# Mutating a nanobody against a STAS/SEC14 domain-containing protein

A phenylalanine offers its aromatic ring from a helix of the target, a STAS/SEC14 domain-containing protein from Acidobacteriota. The binder is a 117-residue nanobody with three binding loops, CDR1 to CDR3. All structures and binding effects here are computed, not measured, and may be mistaken.

Target sequence: MYKFSEEFVVETGFLRVTTRGEFALDELFGFIGRVKAEAEAADRDRIMIDSSEIEGILTEADRFQGGQKVAEVFAGEMKVVWIMPADQITKLGEMAAVNRGADFLVTASQDEALKWLLED

Starting nanobody: QVQLAESGGGLVQPGGSLRLSCSASGGDGGFAYMGWYRQAPGKQRELVASILLPPKEMTNYADSVKGRFTISRDNVEKRVYLEMNNLKPEDTAVYYCNAVYEDAEYWGQGTQVTVSS

Predicted complex (target, then binder):
């Protein structure tokens, strides 16, 4: 198992975040906060989180809490797409965040993520 | 202590229908999320359908069951149903009820659904 790592790249029009390794719920909350801070520092209000190579498995309870945190941090301020391996997508995190006002999508598709994120 | 109990599984012919029920006990009805998963022999457990309630009701379905399965819940929020229509042999699996309550995840023991070809 890899240690959790993150890399930020400021793109034209959005912040790209690439993650690898394994993380627990506590790391997820800290990560979300760091993404918000980096987006603010880079003057970006659109964020692509690419976790297509992430390892480890979150429970549905973890996904629910994660979705609540996404909304807490980003709702009303930023548009966020999170790319995950297809077999790890149950939509609970997305539903929890969207139900609380977040502009948020979870997808396995790089093309869908980019198109959705940059759509006006 | 939350406990989940499934019922309604059984043997049906292709094209048939079944209604699964999941009863929750122990909580006071404040479930944020309830859903159905299934696992066929030799396969990974997969999401079938789910319902998220507060503050707004949202439902989600696996592509393979859209248009055939419907998730719903009763007025007291302690029971969830899965209406399964036009059943196919590929739907054969053990079906598990899942719930999230007070930041913890709970699972039922499963109910077998068998669709004979």
């Amino acid at each position: 198992m890899y240690k959790f790592s993150e890399e930020f790249v400021v793109e034209t029009g959005f912040l790209r975040v690439t993650t690898r390794g394994e993380f627990a719920l506590d790391e997820l909350f800290g990560f979300i906060g760091r993404v918000k801070a980096e987006a603010e520092a880079a003057d970006r209000d659109r964020i692509m989180i690419d976790s297509s190579e992430i390892e480890g498995i979150l429970t549905e309870a973890d996904r629910f809490q994660g979705g609540q945190k996404v909304a807490e941090v980003f709702a009303g301020e930023m548009k966020v797409v999170w790319i995950m391996p297809a077999d790890q997508i149950t939509k609970l995190g997305e539903m929890a965040a969207v139900n609380r006002g977040a502009d948020f999508l979870v997808t396995a598709s790089q093309d869908e993520a980019l198109k959705w994120l940059l759509e006006d | 202590q939350v406990q989940l109990a499934e019922s309604g599984g059984g043997l049906v012919q292709p094209g048939g229908s079944l209604r699964l029920s999941c009863s929750a006990s122990g909580g006071d009805g404040g479930f944020a999320y309830m859903g159905w998963y299934r696992q066929a022999p030799g396969k990974q457990r997969e999401l079938v359908a789910s319902i998220l309630l507060p503050p707004k009701e949202m439902t989600n379905y696996a592509d393979s069951v859209k248009g055939r399965f419907t998730i719903s819940r009763d007025n007291v929020e302690k029971r969830v149903y899965l209406e399964m229509n036009n059943l196919k042999p590929e739907d054969t699996a053990v079906y598990y009820c899942n719930a999230v309550y007070e930041d913890a995840e709970y699972w039922g023991q499963g109910t077998q659904v068998t669709v004979s070809s």

Numbering runs sequentially along each chain, with no antibody scheme. Each variant is made from, and compared with, the parent sequence, meaning the best design so far.

## Ala32Arg

Binder Ala32 lies in CDR1 and has no known partners, because the starting nanobody cannot be placed reliably on the target. Ala32Arg is predicted to be affinity-reducing and is dropped. A long, charged side chain replaces a tiny one, but placement remains uncertain, so no contact explains the loss.

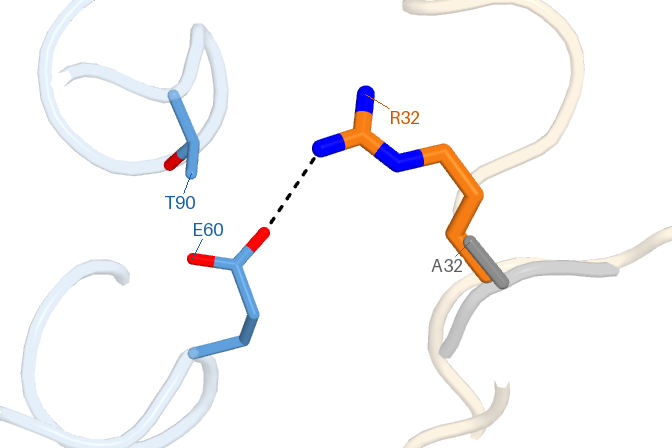
Ala32Arg near target Glu60 and Thr90, with the old binder overlaid on the new pose, the old side chain gray, the new one orange and target residues blue. Here and below, any dashes link polar atoms that lie close in one sampled model; the text goes by what most predictions agree on, which may be fewer bonds.

## Pro54Gln/Glu105Lys

These mutations replace a rigid CDR2 proline and reverse a CDR3 charge, neither with known partners. The predicted interaction with the target suffers, and the parent sequence stays. The binding mode is still unresolved, and the two effects cannot be separated.

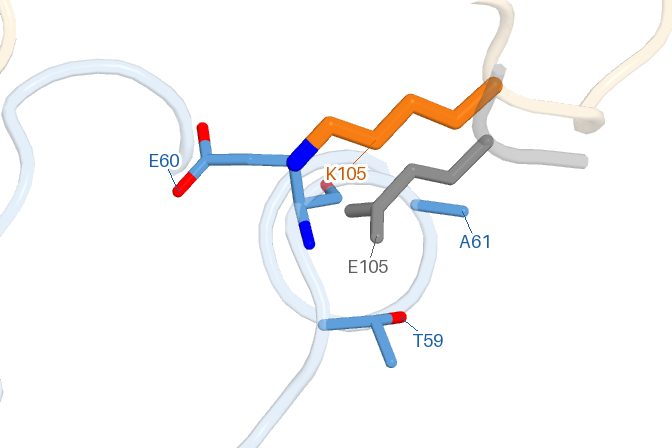
Glu105Lys with target Thr59, Glu60 and Ala61.

## Leu52Ile

Binder Leu52, in CDR2 and also without assigned contacts, becomes an isomer that branches closer to the backbone. Leu52Ile leaves the nanobody a roughly equal binder in prediction and is not kept. No dependable pose emerges.

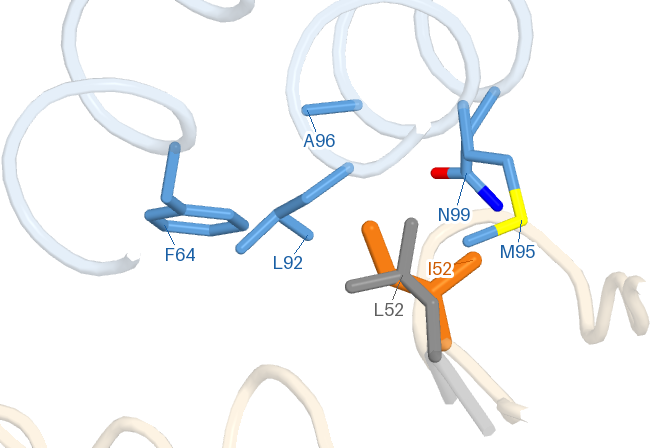
Leu52Ile with target Phe64, Leu92, Met95, Ala96 and Asn99.

## Ser50Asp/Glu105Arg

This variant adds an acid to CDR2 and swaps one for a base in CDR3, at positions whose contacts are undefined. Its computed classification is affinity-reducing, and it is discarded. Both positive residues tried at binder position 105 accompany a loss, but each comes with another mutation and an uncertain structure.

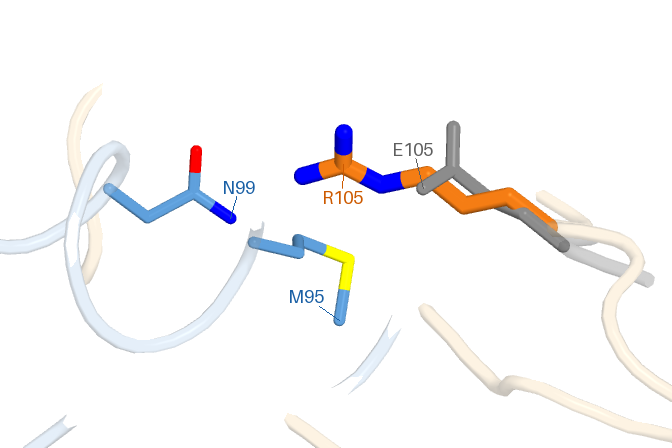
Glu105Arg with target Met95 and Asn99, the old binder overlaid on the new pose.

## Lys56Asn/Val100Ile

Binder Lys56 in CDR2 loses its charge, and Val100 in CDR3 grows by one carbon; neither has established partners. The modelled interaction benefits, and this variant becomes the parent sequence.

The nanobody now takes a credible pose. Its Asn56 makes a backbone hydrogen bond to target Asn99, while its Ile100 rests against target Glu60, Ala61 and Phe64. Isoleucine plausibly covers more of the nonpolar surface there, although this pair alone cannot assign the credit.

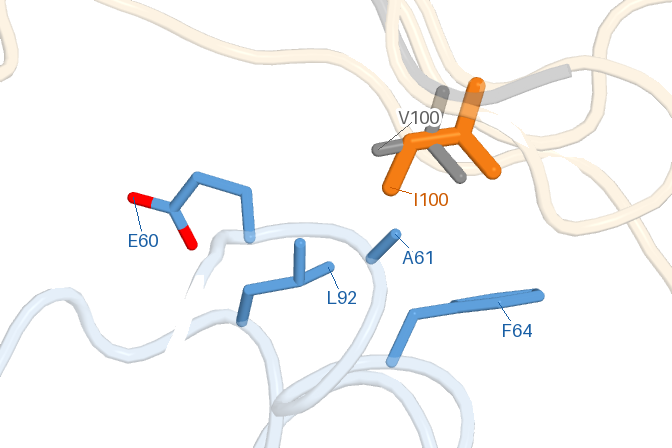
Val100Ile with target Glu60, Ala61, Phe64 and Leu92.

## Met58Ala/Asn98Ser

Binder Met58 in CDR2 lies against target Met95 and Asn99, while binder Asn98 in CDR3 only grazes target Glu60. Shortening both is predicted to leave a far weaker binder, so neither mutation is kept. The pose becomes unreliable again. Losing methionine's nonpolar contact is a likely cause, though the serine may contribute.

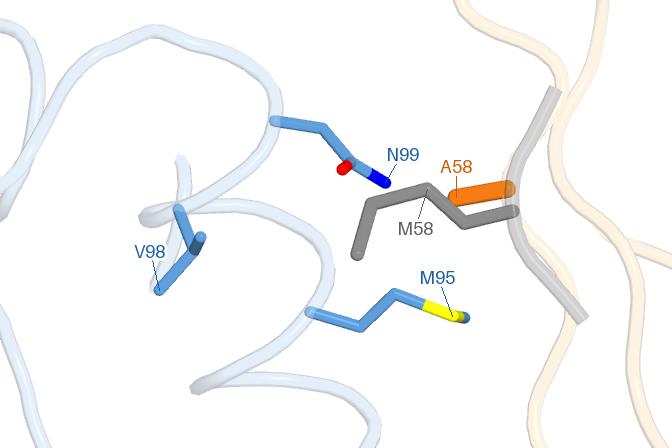
Met58Ala with target Met95, Val98 and Asn99.

## Pro54Glu

In CDR2, binder Pro54 makes backbone hydrogen bonds to target Asn99 and Arg100. Pro54Glu is predicted to be affinity-enhancing and is carried forward. Glutamate keeps the same bonds, so the contacts do not explain the gain. A negative charge near target Arg100 may supply some attraction.

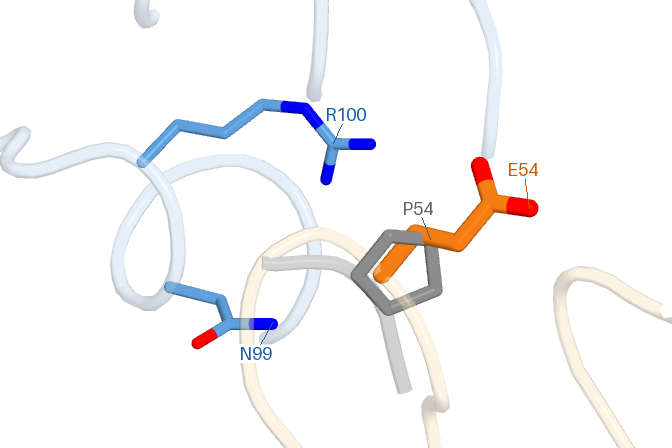
Pro54Glu with target Asn99 and Arg100.

## Asn56Arg/Asp103Asn

Binder Asn56 has its backbone bond to target Asn99, and binder Asp103 in CDR3 touches target Gln65. With both replaced, the computed interaction is essentially unaffected, and the parent sequence stands.

Binder Arg56 keeps the bond and adds hydrogen bonding and packing with target Asn99, while Asn103 still meets target Gln65. However, binder Glu54 loses its backbone bond to target Arg100, which may offset the additions.

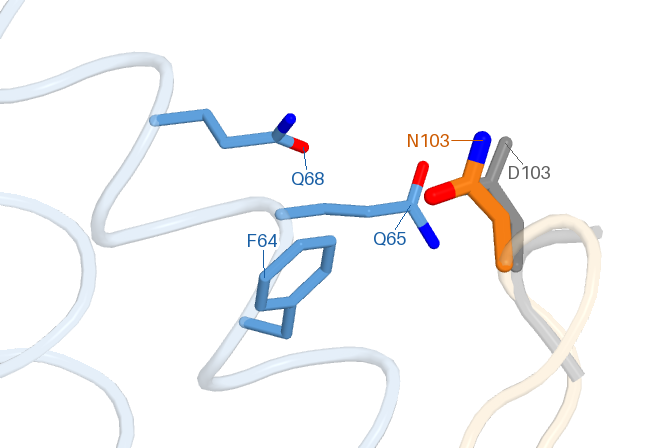
Asp103Asn with target Phe64, Gln65 and Gln68.

## Pro55Tyr

Binder Pro55 in CDR2 sits against target Asn99 and Arg100. Pro55Tyr yields a stronger predicted binder and joins the parent sequence.

Tyrosine touches the same residues, and the surrounding interface shifts. Binder Tyr33 gains a hydrogen bond to target Glu60, binder Leu47 reaches target Thr90, and binder Glu54 meets target Phe64. Glu54 also gives up its backbone bond to target Arg100, and binder Met58 leaves target Val98. The gain may come from the broad ring or from a loop freed of proline's constraint.

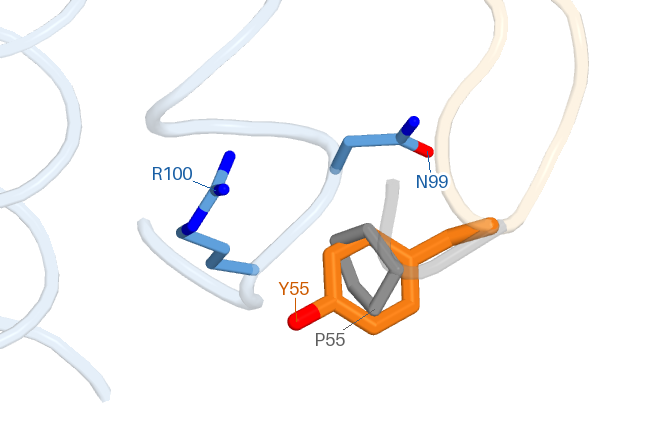
Pro55Tyr with target Asn99 and Arg100.

## Asp103Asn/Ala104Lys

In CDR3, binder Asp103 contacts target Gln65, and its neighbour Ala104 has no consistent partner. The double mutant is classed as about affinity-neutral in prediction and is set aside. Asn103 preserves the contact, and Lys104 merely brushes target Ala61, probably too lightly to matter.

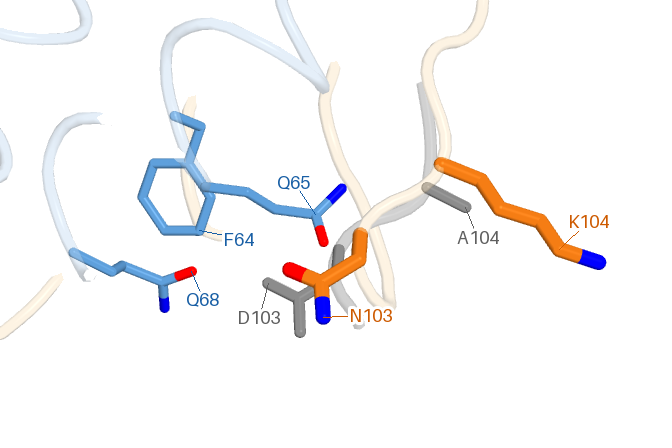
Asp103Asn/Ala104Lys with target Phe64, Gln65 and Gln68.

## Asp103Asn

Here the only change is to binder Asp103, beside target Gln65. The expected interaction is about the same, and the mutation is not adopted. The similarly shaped amide keeps the contact, suggesting that the charge matters little in this setting.

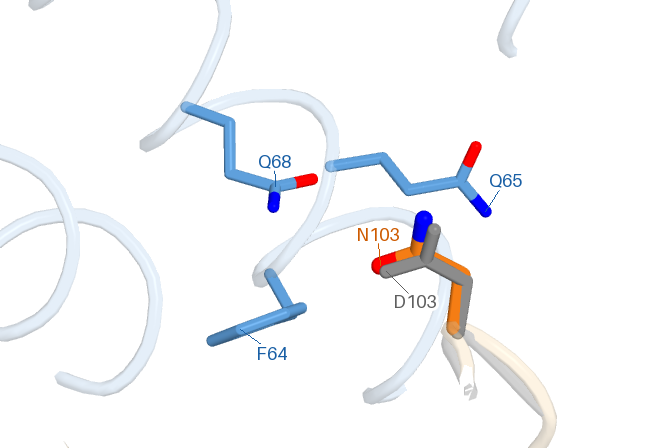
Asp103Asn with target Phe64, Gln65 and Gln68.

## Ala32Phe/Met58Val

Binder Ala32 touches target Phe64, and binder Met58 lies along target Met95 and Asn99. Ala32Phe/Met58Val leaves a much weaker modelled binder and is rejected.

Phe32 finds no stable contact, while Val58 retains methionine's partners. Binder Tyr33 loses its hydrogen bond to target Glu60, and binder Leu47 and Asn60 lose their links to target Thr90. The ring may not fit where alanine does, or the shorter valine may shift how the nanobody sits.

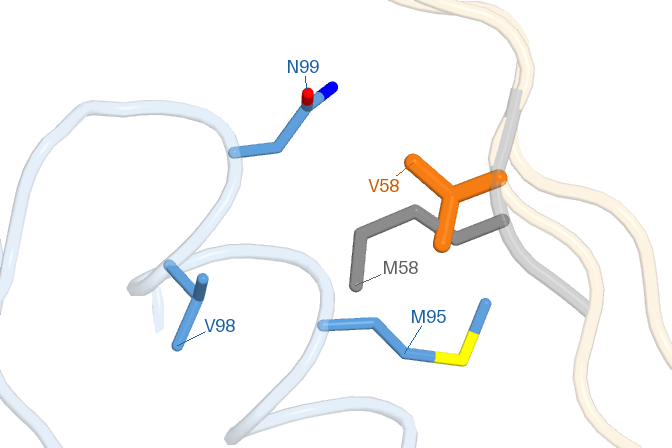
Met58Val with target Met95, Val98 and Asn99.

## Asn98Ala/Asp103Asn

Binder Asn98 makes marginal contact with target Glu60, and binder Asp103 rests on target Gln65. This CDR3 pair is computed to be affinity-enhancing, and both mutations enter the parent sequence.

Ala98 has no lasting target contact, while Asn103 adds a backbone hydrogen bond to target Gln65. Binder Ile100 and Glu105 pick up packing against target Ala61, and target Glu60 loses its hydrogen bond with binder Tyr33 and its packing with Glu105. Since Asp103Asn alone changes little, the gain probably depends on Asn98Ala, alone or in combination. A smaller side chain may let the loop settle against the helix.

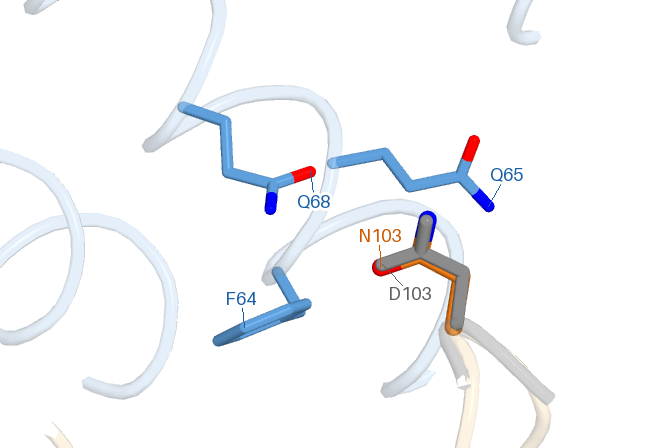
Asp103Asn with target Phe64, Gln65 and Gln68.

## Tyr33Trp/Met58His

Binder Tyr33 in CDR1 leans on target Leu92, and binder Met58 on target Met95 and Asn99. The predicted interaction suffers greatly, and the parent sequence is retained.

Trp33 touches target Glu60 as well as Leu92, and His58 contacts target Met95 and hydrogen-bonds to Asn99. Meanwhile, binder Leu52 parts from target Asn99, and binder Asn60 from target Met95. The bulkier tryptophan or the more polar histidine may disturb a close fit that their new contacts cannot replace.

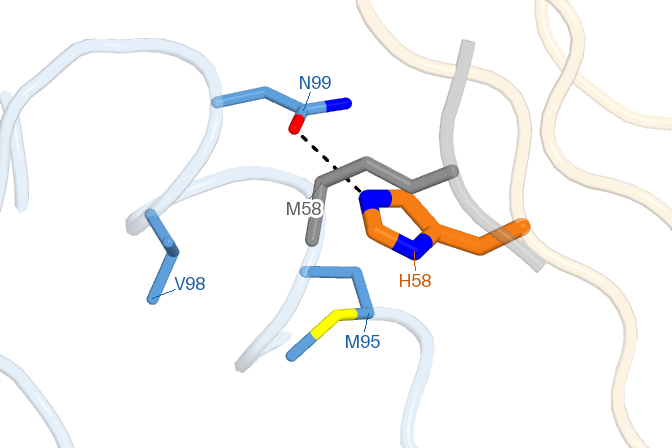
Met58His with target Met95, Val98 and Asn99.

## Tyr33Arg/Glu105Asp

Binder Tyr33 contacts target Leu92, while binder Glu105 hydrogen-bonds to the backbone of target Glu60 and Ala61 and touches the latter. The pair is expected to make a far weaker binder and is dropped. No trustworthy pose remains. Arginine may suit the leucine surface poorly, and aspartate may be too short to reach the backbone, but neither is tested alone.

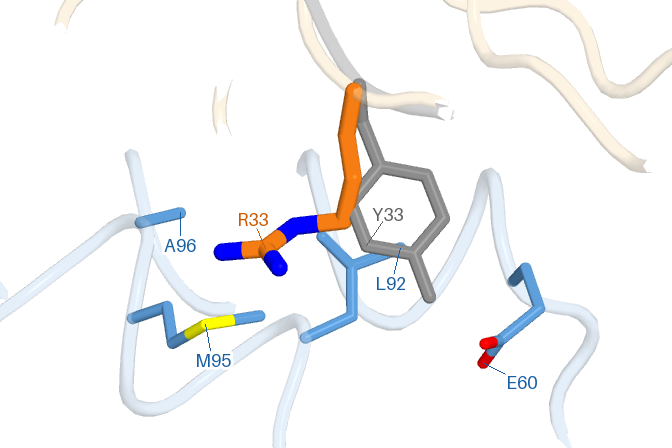
Tyr33Arg with target Glu60, Leu92, Met95 and Ala96, the variant overlaid on the earlier design's pose.

## Ile100Val

Binder Ile100, which spans target Glu60, Ala61 and Phe64, returns to the starting valine. The predicted classification is affinity-reducing, so isoleucine stays. Valine keeps target Glu60 and Phe64 but misses Ala61, and binder Glu105 shifts its packing from target Ala61 to Thr59. This single change suggests that isoleucine's extra carbon fills useful space.

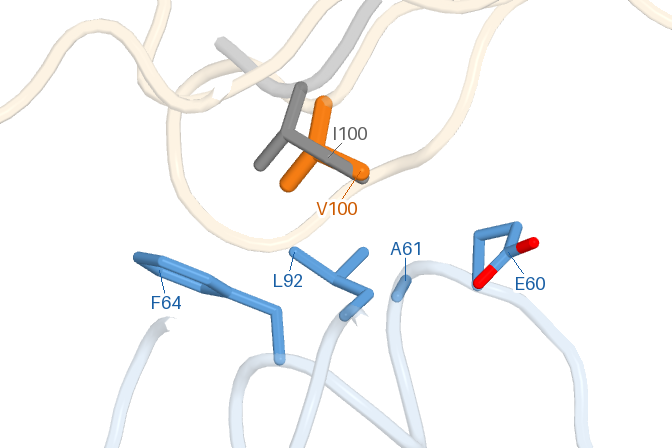
Ile100Val with target Glu60, Ala61, Phe64 and Leu92.

## Ile100Ala

The same isoleucine, against target Glu60, Ala61 and Phe64, is cut back to a methyl group. The modelled interaction suffers severely, and the parent sequence is unchanged. Ala100 holds no steady contact, although binder Tyr33 now touches target Glu60 and binder Leu52 reaches target Phe64. The trend from isoleucine through valine to alanine points to a need for nonpolar bulk.

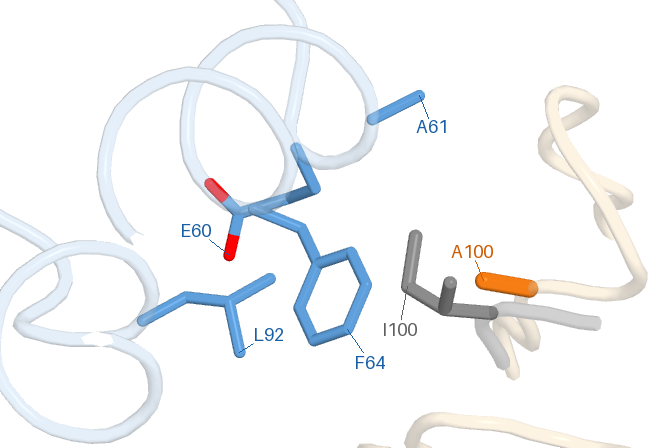
Ile100Ala with target Glu60, Ala61, Phe64 and Leu92.

## Pro54Glu/Pro55Tyr/Lys56Asn/Asn98Ala/Val100Ile/Asp103Asn

The best design overall carries these six mutations. It is predicted to bind far better than the starting nanobody, and its interface is modelled with confidence.

Final sequence: QVQLAESGGGLVQPGGSLRLSCSASGGDGGFAYMGWYRQAPGKQRELVASILLEYNEMTNYADSVKGRFTISRDNVEKRVYLEMNNLKPEDTAVYYCAAIYENAEYWGQGTQVTVSS

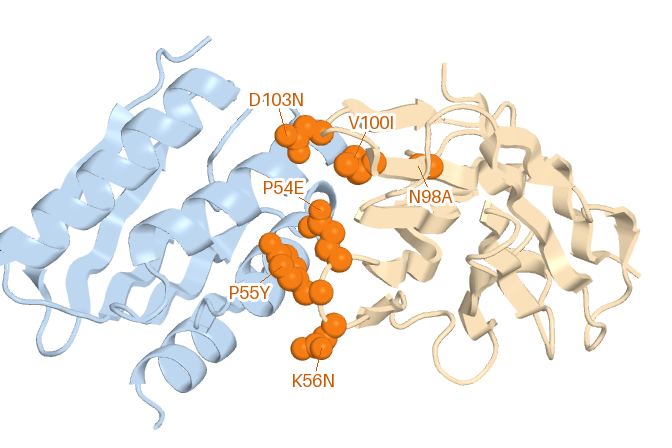
The whole final complex, with the target pale blue, the binder pale orange and side chains that differ from the start as orange spheres.

## What this target wants from a binder

Around target Phe64, the predictions favor a sizeable aliphatic side chain at binder position 100, where isoleucine is the best of those tried, and a small one such as alanine at 32. Polar contacts flank this patch: binder Glu105 bonds to the backbone of target Glu60 and Ala61, framework Tyr37 to target Glu60, and binder Asn103 to target Gln65. Asn103 is favored when paired with alanine at binder position 98.

Along target Leu92, Met95, Asn99 and Arg100, the predictions favor keeping binder Tyr33, Leu52 and Met58 as an aromatic and aliphatic surface. They also favor tyrosine at binder position 55 and glutamate at 54, which forms a salt bridge with target Arg100 in the final model. Binder Glu54 and Asn56 make backbone bonds to target Asn99, and framework Leu47 and Asn60 engage the target loop at Thr90.

The predictions argue against shrinking binder position 100 or placing a large residue at 32. Replacing binder Tyr33, Met58 or Glu105 also looks risky, although that evidence comes entirely from paired mutations. Extra hydrogen bonds bring no predicted gain by themselves when neighbouring contacts are lost in exchange.